Side-chain substitutions in an antibody Fv designed against a HicA family toxin

The binder covers a mixed surface on its target, a HicA family toxin of a type II toxin-antitoxin system. Helices and an adjoining loop supply hydrophobic side chains bordered by an aspartate, while the neighbouring strands display arginines on either side of a short turn containing proline and aspartate. All structures and binding effects described here come from computation, and none from measurement.

Target sequence: MPYKVKVIEKVLTSLGFEKTKKKCAHARWRHPDGRGTTVPNHGCNEIGTGLFRKILKDIYITEDDFHNLI

Starting Fv: VH: EVQLVQSGAEVKKPGASVKVSCKASGYTFIAYPIHWVRQAPGQGLEWIGGILPFIDPTFYRRKFQGRVTMTADTSTSTVYMELSSLRSEDTAVYYCARNGRTEGGFLYWGQGTLVTVSS VL: DVQVTQSPSSLSASVGDRVTITCRSSESAIDEDGYNALSWYLHKPGKAPQLLIYEASNRLSGVPDRFSGSGSGTDFTLTISSLQPEDFATYYCQQDINMLSTFGQGTKVEIK

Predicted complex (target, then binder):
């Protein structure tokens, strides 16, 4: 299911990630444990399924874990 | 304030298992991994492994693979490390530790748990 | 497994001395974002280890400025510019890569 960028950002924040680098279209999110991922900057936009799955893989969570955090 | 409080000292015989707890408070438990580090008498610090509490992936030093199990209980904000097939060289102080909020190193440490393995 | 080696294993020094400890890793500490995942700790008997430096050169808030870290990739240095009585301890470097962590064997700094 597509999710808005701001929902992804809220989950990342709840899991201890912080935005560290901001580019025109994307921002880098990093955790002090060394995990990191890249998320588009437009909070109301939806993320495509492929990018969504890559973000979850980067942070070691399943889709079910994500649903339980929203 | 972030606190990690560990269970008390244990005395075990060779071949037994020990389970050490680390109760976390003062932060969002699922947001940070908990790591386990030990120091045997006269030896340096040795990383054993870590766990992401909510997500349950574990990461173990190869030396401990097969003998260590880390688990987490999110309802009590507690992580457990169980070490099996104990040997005398497993005698050590065992610490749990957590990364800082923005710091990559282990900023927060438990008080340590002495595990003694003797015949 | 990553191997992390400190040098020297021990040293004797006096208050006021400049102390330099090196840390060498078998694999680069540089992550995808260009940060060096290398930390330095102070450890005294009966106490938990104390973080001093993270990301090779960033001093933790509250750590005195006589402590400094430098280096990148595989070679790192901790420097204590003027050793104080409370600095006699064992020092460890730590590389943290791909959720796996490795400590150096330690460097004991003793009073001469």

Binder residues carry the prefix H: or L: for the heavy or light chain, and target residues carry none. Numbering is sequential along each chain and follows no antibody scheme.

In the starting model, CDR-H1 lies against L15 and the stretch from H31 to D33, CDR-H2 covers R35, Y60, I61, D65 and L69, and CDR-H3 meets P32, D33 and E18. The light chain presents acidic side chains to R28 and R30, and rests L:M99 against D33, R35 and Y60. Each variant is made from, and compared with, the working design, meaning the best design so far, which is initially the starting Fv.

1. Following H:I30T, the binder is predicted to hold the target less tightly. In CDR-H1, H:I30 rests against the helical residue L15, whereas the threonine variant cannot be placed reliably on the target. Threonine keeps the branched shape but is smaller and more polar, so it probably makes a poorer partner for leucine.

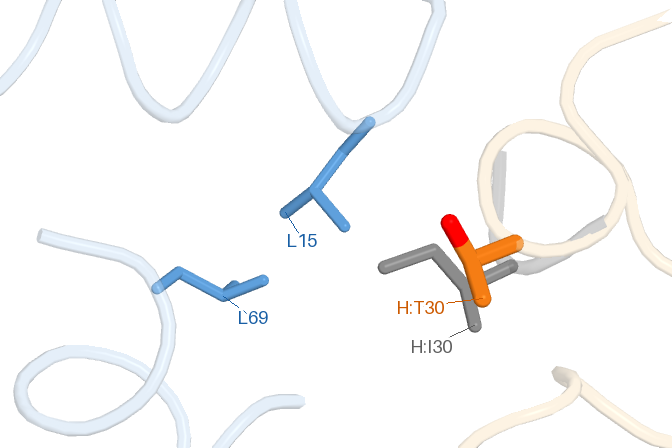
H:I30T beside target L15 and L69, with the old side chain in gray, the new one in orange and target residues in blue. Each close-up shows one of several predicted models, with close polar atoms joined by dashes; the description keeps to bonds found in a majority of the models.

2. For H:G104V, the prediction is a neutral change. This CDR-H3 position only grazes P32, whether it holds glycine or valine. The added hydrophobic bulk appears to be tolerated without finding a useful surface to cover, and the working design keeps glycine.

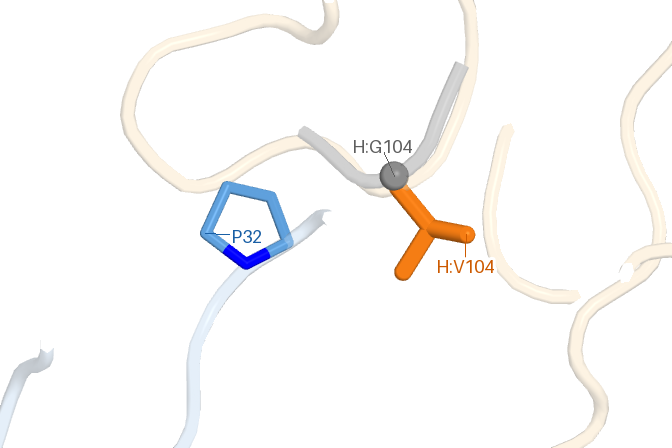
H:G104V with target P32.

3. When binding is computed for the L:E55L variant, the result is parity with the working design. The CDR-L2 glutamate forms a salt bridge with R30. Leucine makes no lasting contact with the target, and L:D33 also loses its packing against R30. These losses do not explain the even outcome, although the remaining acidic residues around R30 may compensate. Glutamate is retained.

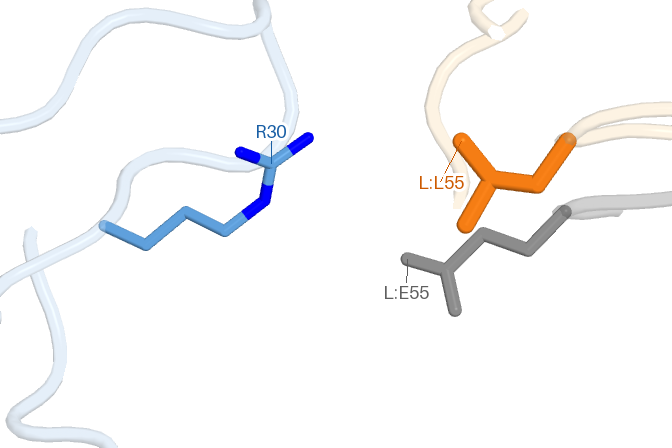
L:E55L with target R30.

4. With H:G100H, the binder is expected to bind less tightly. H:G100 in CDR-H3 makes only glancing contact with P32, and the histidine variant has no dependable bound arrangement. Since there is little direct contact to lose, the cost may come from fitting a ring into a loop that has no room for it.

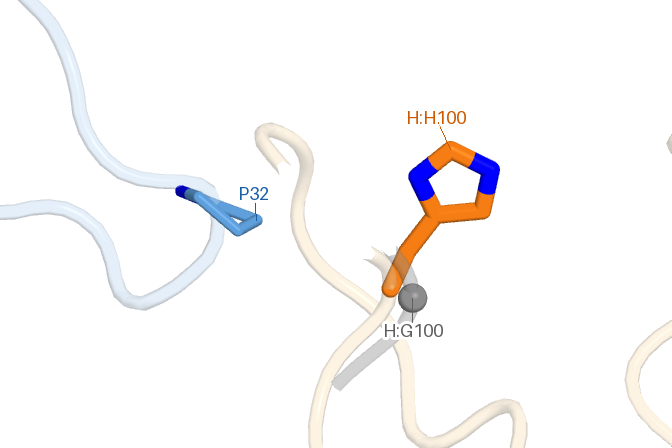
H:G100H superimposed on the pose of the working design, with target P32.

5. H:G100K amounts to a predicted setback. Lysine replaces the same glycine at the fringe of P32, and the position of the binder again becomes uncertain. A flexible, positively charged chain does not succeed where the ring fails, which suggests that the difficulty is not peculiar to histidine.

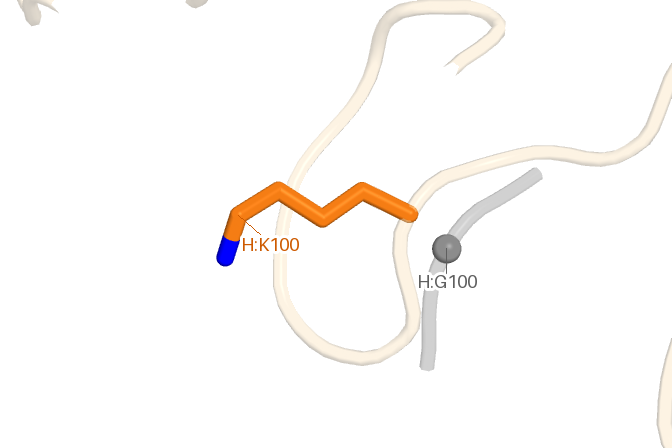
H:G100K, with no target residue near enough to be drawn.

6. Modelled binding of the H:G100M variant shows a loss relative to the working design. Methionine is flexible and uncharged, yet it too leaves no trustworthy pose to compare with the light touch of glycine on P32. The shared outcome of three different chemistries points to a need for either small size or the backbone freedom of glycine, which stays in place.

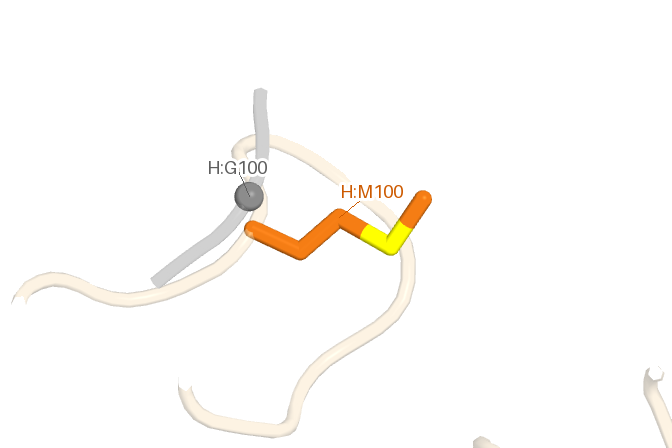
H:G100M superimposed on the pose of the working design, with no target residue near enough to be drawn.

7. After H:G104S, the binder is predicted to bind about as tightly as the working design. Serine, like glycine, only brushes P32, while H:Y32 loses its packing against that proline at no evident cost. Together with the valine variant, this suggests that H:G104 is peripheral to the interface. The substitution is not carried forward.

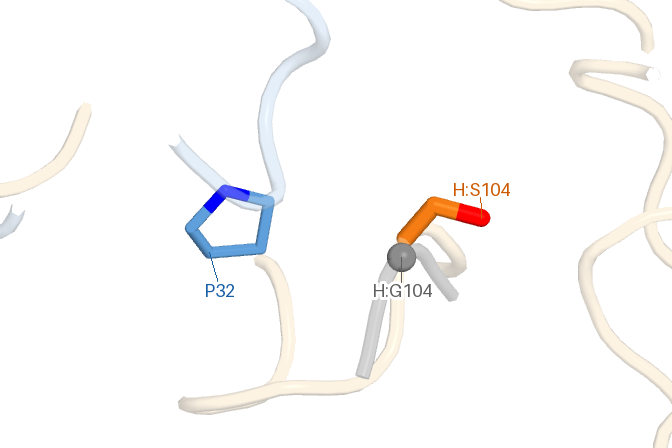
H:G104S with target P32.

8. The computed verdict on L:D33L is a setback. This CDR-L1 aspartate lies against R28 and R30 and forms salt bridges with both, whereas the leucine variant yields no reliable model of the complex. Removing the negative charge and placing a hydrocarbon beside the arginines is the likely cause, and aspartate is kept.

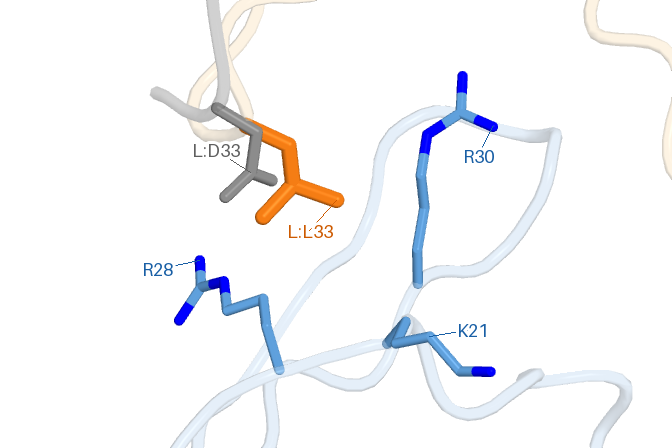
L:D33L with target K21, R28 and R30.

9. For the H:P33R variant, predicted binding shows a gain over the working design. Arginine packs against target D33, as the CDR-H1 proline does. Elsewhere, the backbone of H:A31 gains a hydrogen bond to R35 and H:P57 settles against Y60, while H:Y32 loses its packing on P32 and L:M99 its packing on D33. A positive side chain plausibly suits this acidic turn, but no salt bridge appears, so the benefit may owe something to the surrounding adjustments. H:P33R enters the working design.

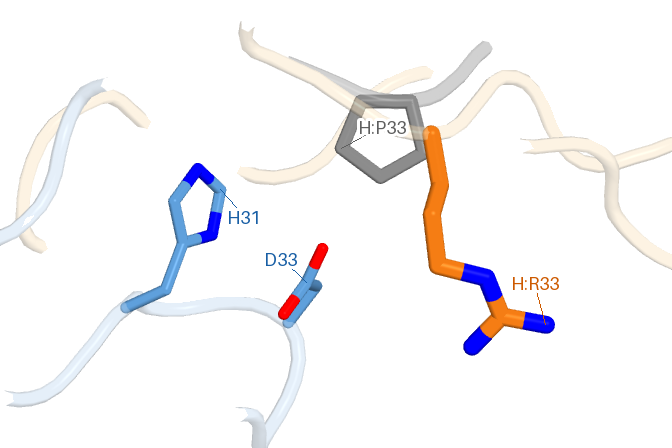
H:P33R with target H31 and D33.

10. Following H:I55S, the binder is predicted to bind far more tightly. In the working design, this CDR-H2 isoleucine lies against Y60 and I61. Serine keeps the contact with I61, hydrogen-bonds to the backbone of T62, and bonds to D65 through both its side chain and its backbone. In addition, H:R33 gains a hydrogen bond to the backbone of D33, and H:F54 reaches L15. The small hydroxyl side chain seems to satisfy polar groups that isoleucine cannot, and may let the loop sit closer. H:I55S is carried forward.

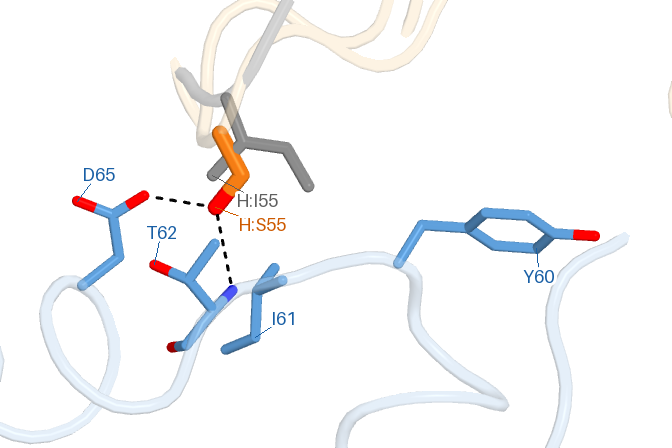
H:I55S with target Y60, I61, T62 and D65.

11. H:R101G is, by prediction, a neutral change. Although H:R101 forms a salt bridge with E18 in the starting model, here it merely skims P32, as does the glycine that replaces it. The backbone of H:R33 also gains a hydrogen bond to D33. The long CDR-H3 side chain apparently contributes little in this setting, but its removal offers no advantage and arginine remains.

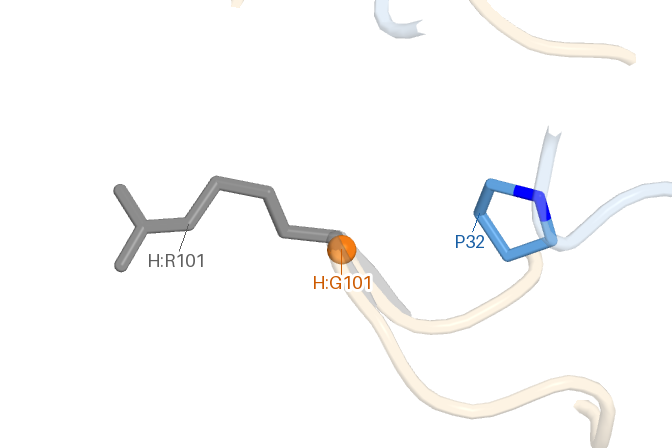
H:R101G with target P32.

12. When binding is modelled for the H:F59Y variant, the result is a large loss relative to the working design. The CDR-H2 phenylalanine packs against Y60, and tyrosine exchanges that packing for a hydrogen bond to the same residue. Meanwhile, H:R33 loses its bond to the D33 backbone and H:F54 parts from L15 and L69. Accommodating the hydroxyl may shift the heavy chain, so that the new hydrogen bond costs more than it returns. Phenylalanine is retained.

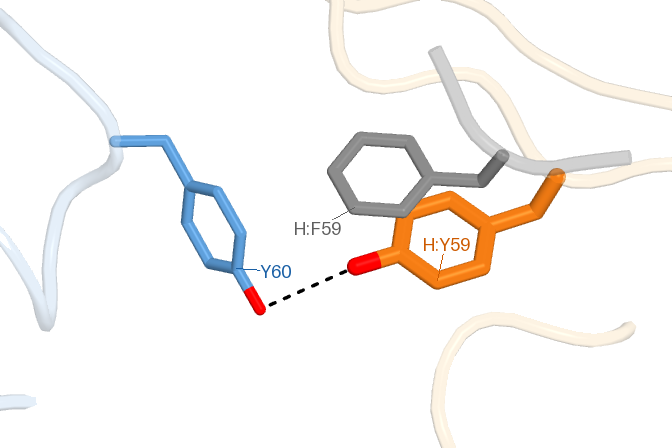
H:F59Y with target Y60.

13. With H:S55L, the binder is expected to bind far less tightly. Leucine simply leans on D65, giving up the hydrogen bonds of serine to T62 and D65 and its contact with I61. H:F54 also comes away from L15 and I61, and the bond from H:R33 to the D33 backbone disappears. Both leucine and isoleucine thus rank well below serine, consistent with a site suited to a small hydrogen-bonding residue. Serine stays.

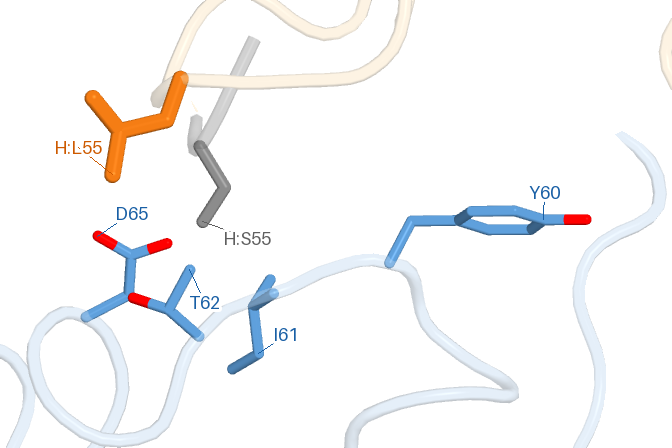
H:S55L with target Y60, I61, T62 and D65.

14. The prediction for H:L52E is a major setback. H:L52 in CDR-H2 lies against R35, and with glutamate there the bound arrangement is unresolved. Although an acid might seem a natural partner for arginine, this position is also near I59, Y60, I61 and the acidic D33. A carboxylate may be costly to bury in such surroundings, though no dependable contacts are available to confirm this. Leucine is kept.

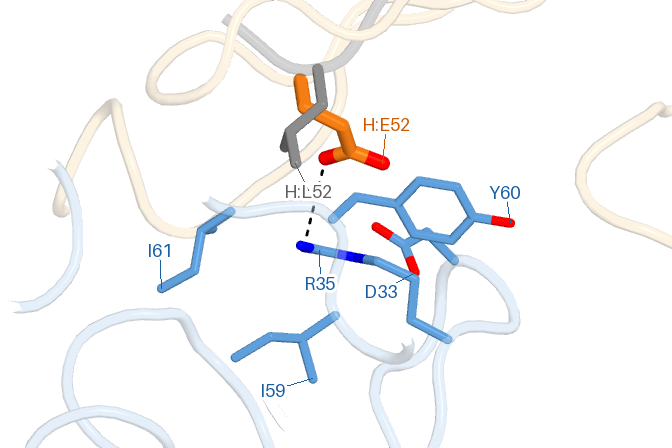
H:L52E with target D33, R35, I59, Y60 and I61.

15. Computed binding of the L:E55Q variant shows a loss relative to the working design. Glutamine gives up the salt bridge with R30 and finds no stable contact in its place. The contact of H:F54 with L15 and the backbone hydrogen bond from H:S55 to D65 also lapse. Loss of charge alone cannot explain the outcome, because leucine at this position is tolerated in the starting Fv. The difference may lie in the side chain or in the altered heavy chain, and the variants do not separate these possibilities. Glutamate remains.

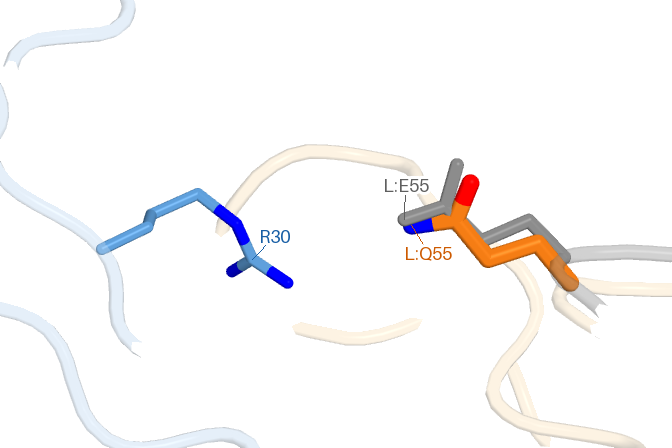
L:E55Q with target R30.

16. After H:F54L, the binder is predicted to bind more tightly. The CDR-H2 phenylalanine contacts L15, I61, D65 and L69, and leucine keeps all of these except L69. The contacts alone therefore do not account for the gain, although a smaller aliphatic side chain may fit this largely helical patch with less strain. H:F54L joins the working design.

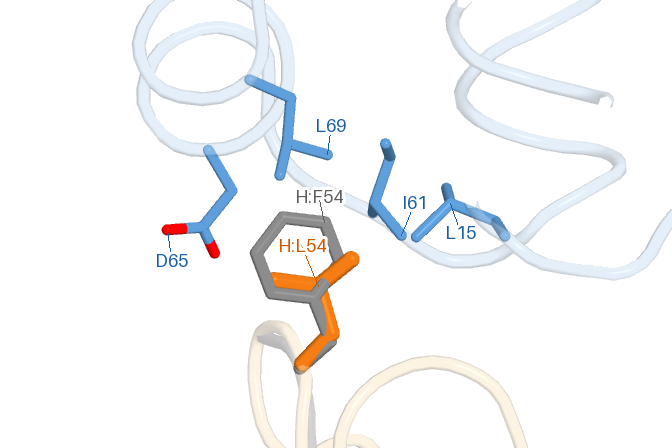
H:F54L with target L15, I61, D65 and L69.

17. H:R33Y amounts to a large predicted setback. Tyrosine lies against D33 and R35 but lacks the hydrogen bond that arginine makes to the D33 backbone. H:S55 also loses its contact with I61, its bond to T62 and its backbone bond to D65. Arginine thus outranks both proline and tyrosine, perhaps because a flexible, positive hydrogen-bond donor can engage the turn without displacing CDR-H2. It is retained.

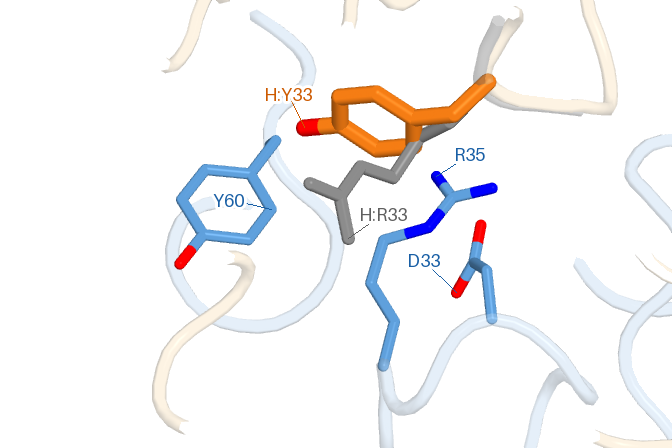
H:R33Y with target D33, R35 and Y60.

The best design of the series combines H:P33R, H:I55S and H:F54L. Its predicted binding is far better than that of the starting Fv, and its interface is modelled with moderate confidence.

Final Fv: VH: EVQLVQSGAEVKKPGASVKVSCKASGYTFIAYRIHWVRQAPGQGLEWIGGILPLSDPTFYRRKFQGRVTMTADTSTSTVYMELSSLRSEDTAVYYCARNGRTEGGFLYWGQGTLVTVSS VL: DVQVTQSPSSLSASVGDRVTITCRSSESAIDEDGYNALSWYLHKPGKAPQLLIYEASNRLSGVPDRFSGSGSGTDFTLTISSLQPEDFATYYCQQDINMLSTFGQGTKVEIK

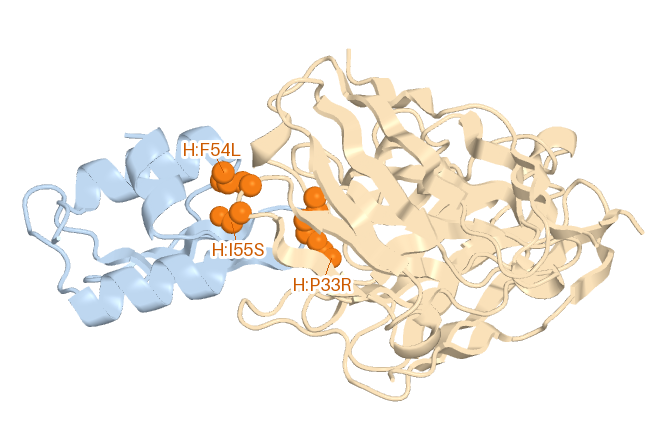
The whole final complex, with the target in pale blue, the binder in pale orange and the side chains that differ from the start as orange spheres.

Against this target, the predictions favor a CDR-H2 that sets a small polar residue among hydrophobic ones. H:S55 bonds to T62 and D65, while H:L52 packs against R35, H:L54 against L15, I61 and D65, and H:F59 against Y60. In CDR-H1, they favor the hydrophobic H:I30 beside L15 and the hydrogen-bonding H:R33 at D33. The light chain is best kept acidic opposite R28 and R30, most clearly at L:D33 and less consistently at L:E55. In CDR-H3, H:G100 is best left as glycine, whereas H:R101 and H:G104 tolerate the substitutions examined.

The predictions disfavor large side chains in place of H:G100, bulky hydrophobic ones in place of H:S55, an acid in place of H:L52, threonine in place of H:I30, and tyrosine in place of either H:R33 or H:F59. The tyrosine variants in particular suggest that a new local contact is worth having only if the packing and hydrogen bonds of the neighbouring loops survive it.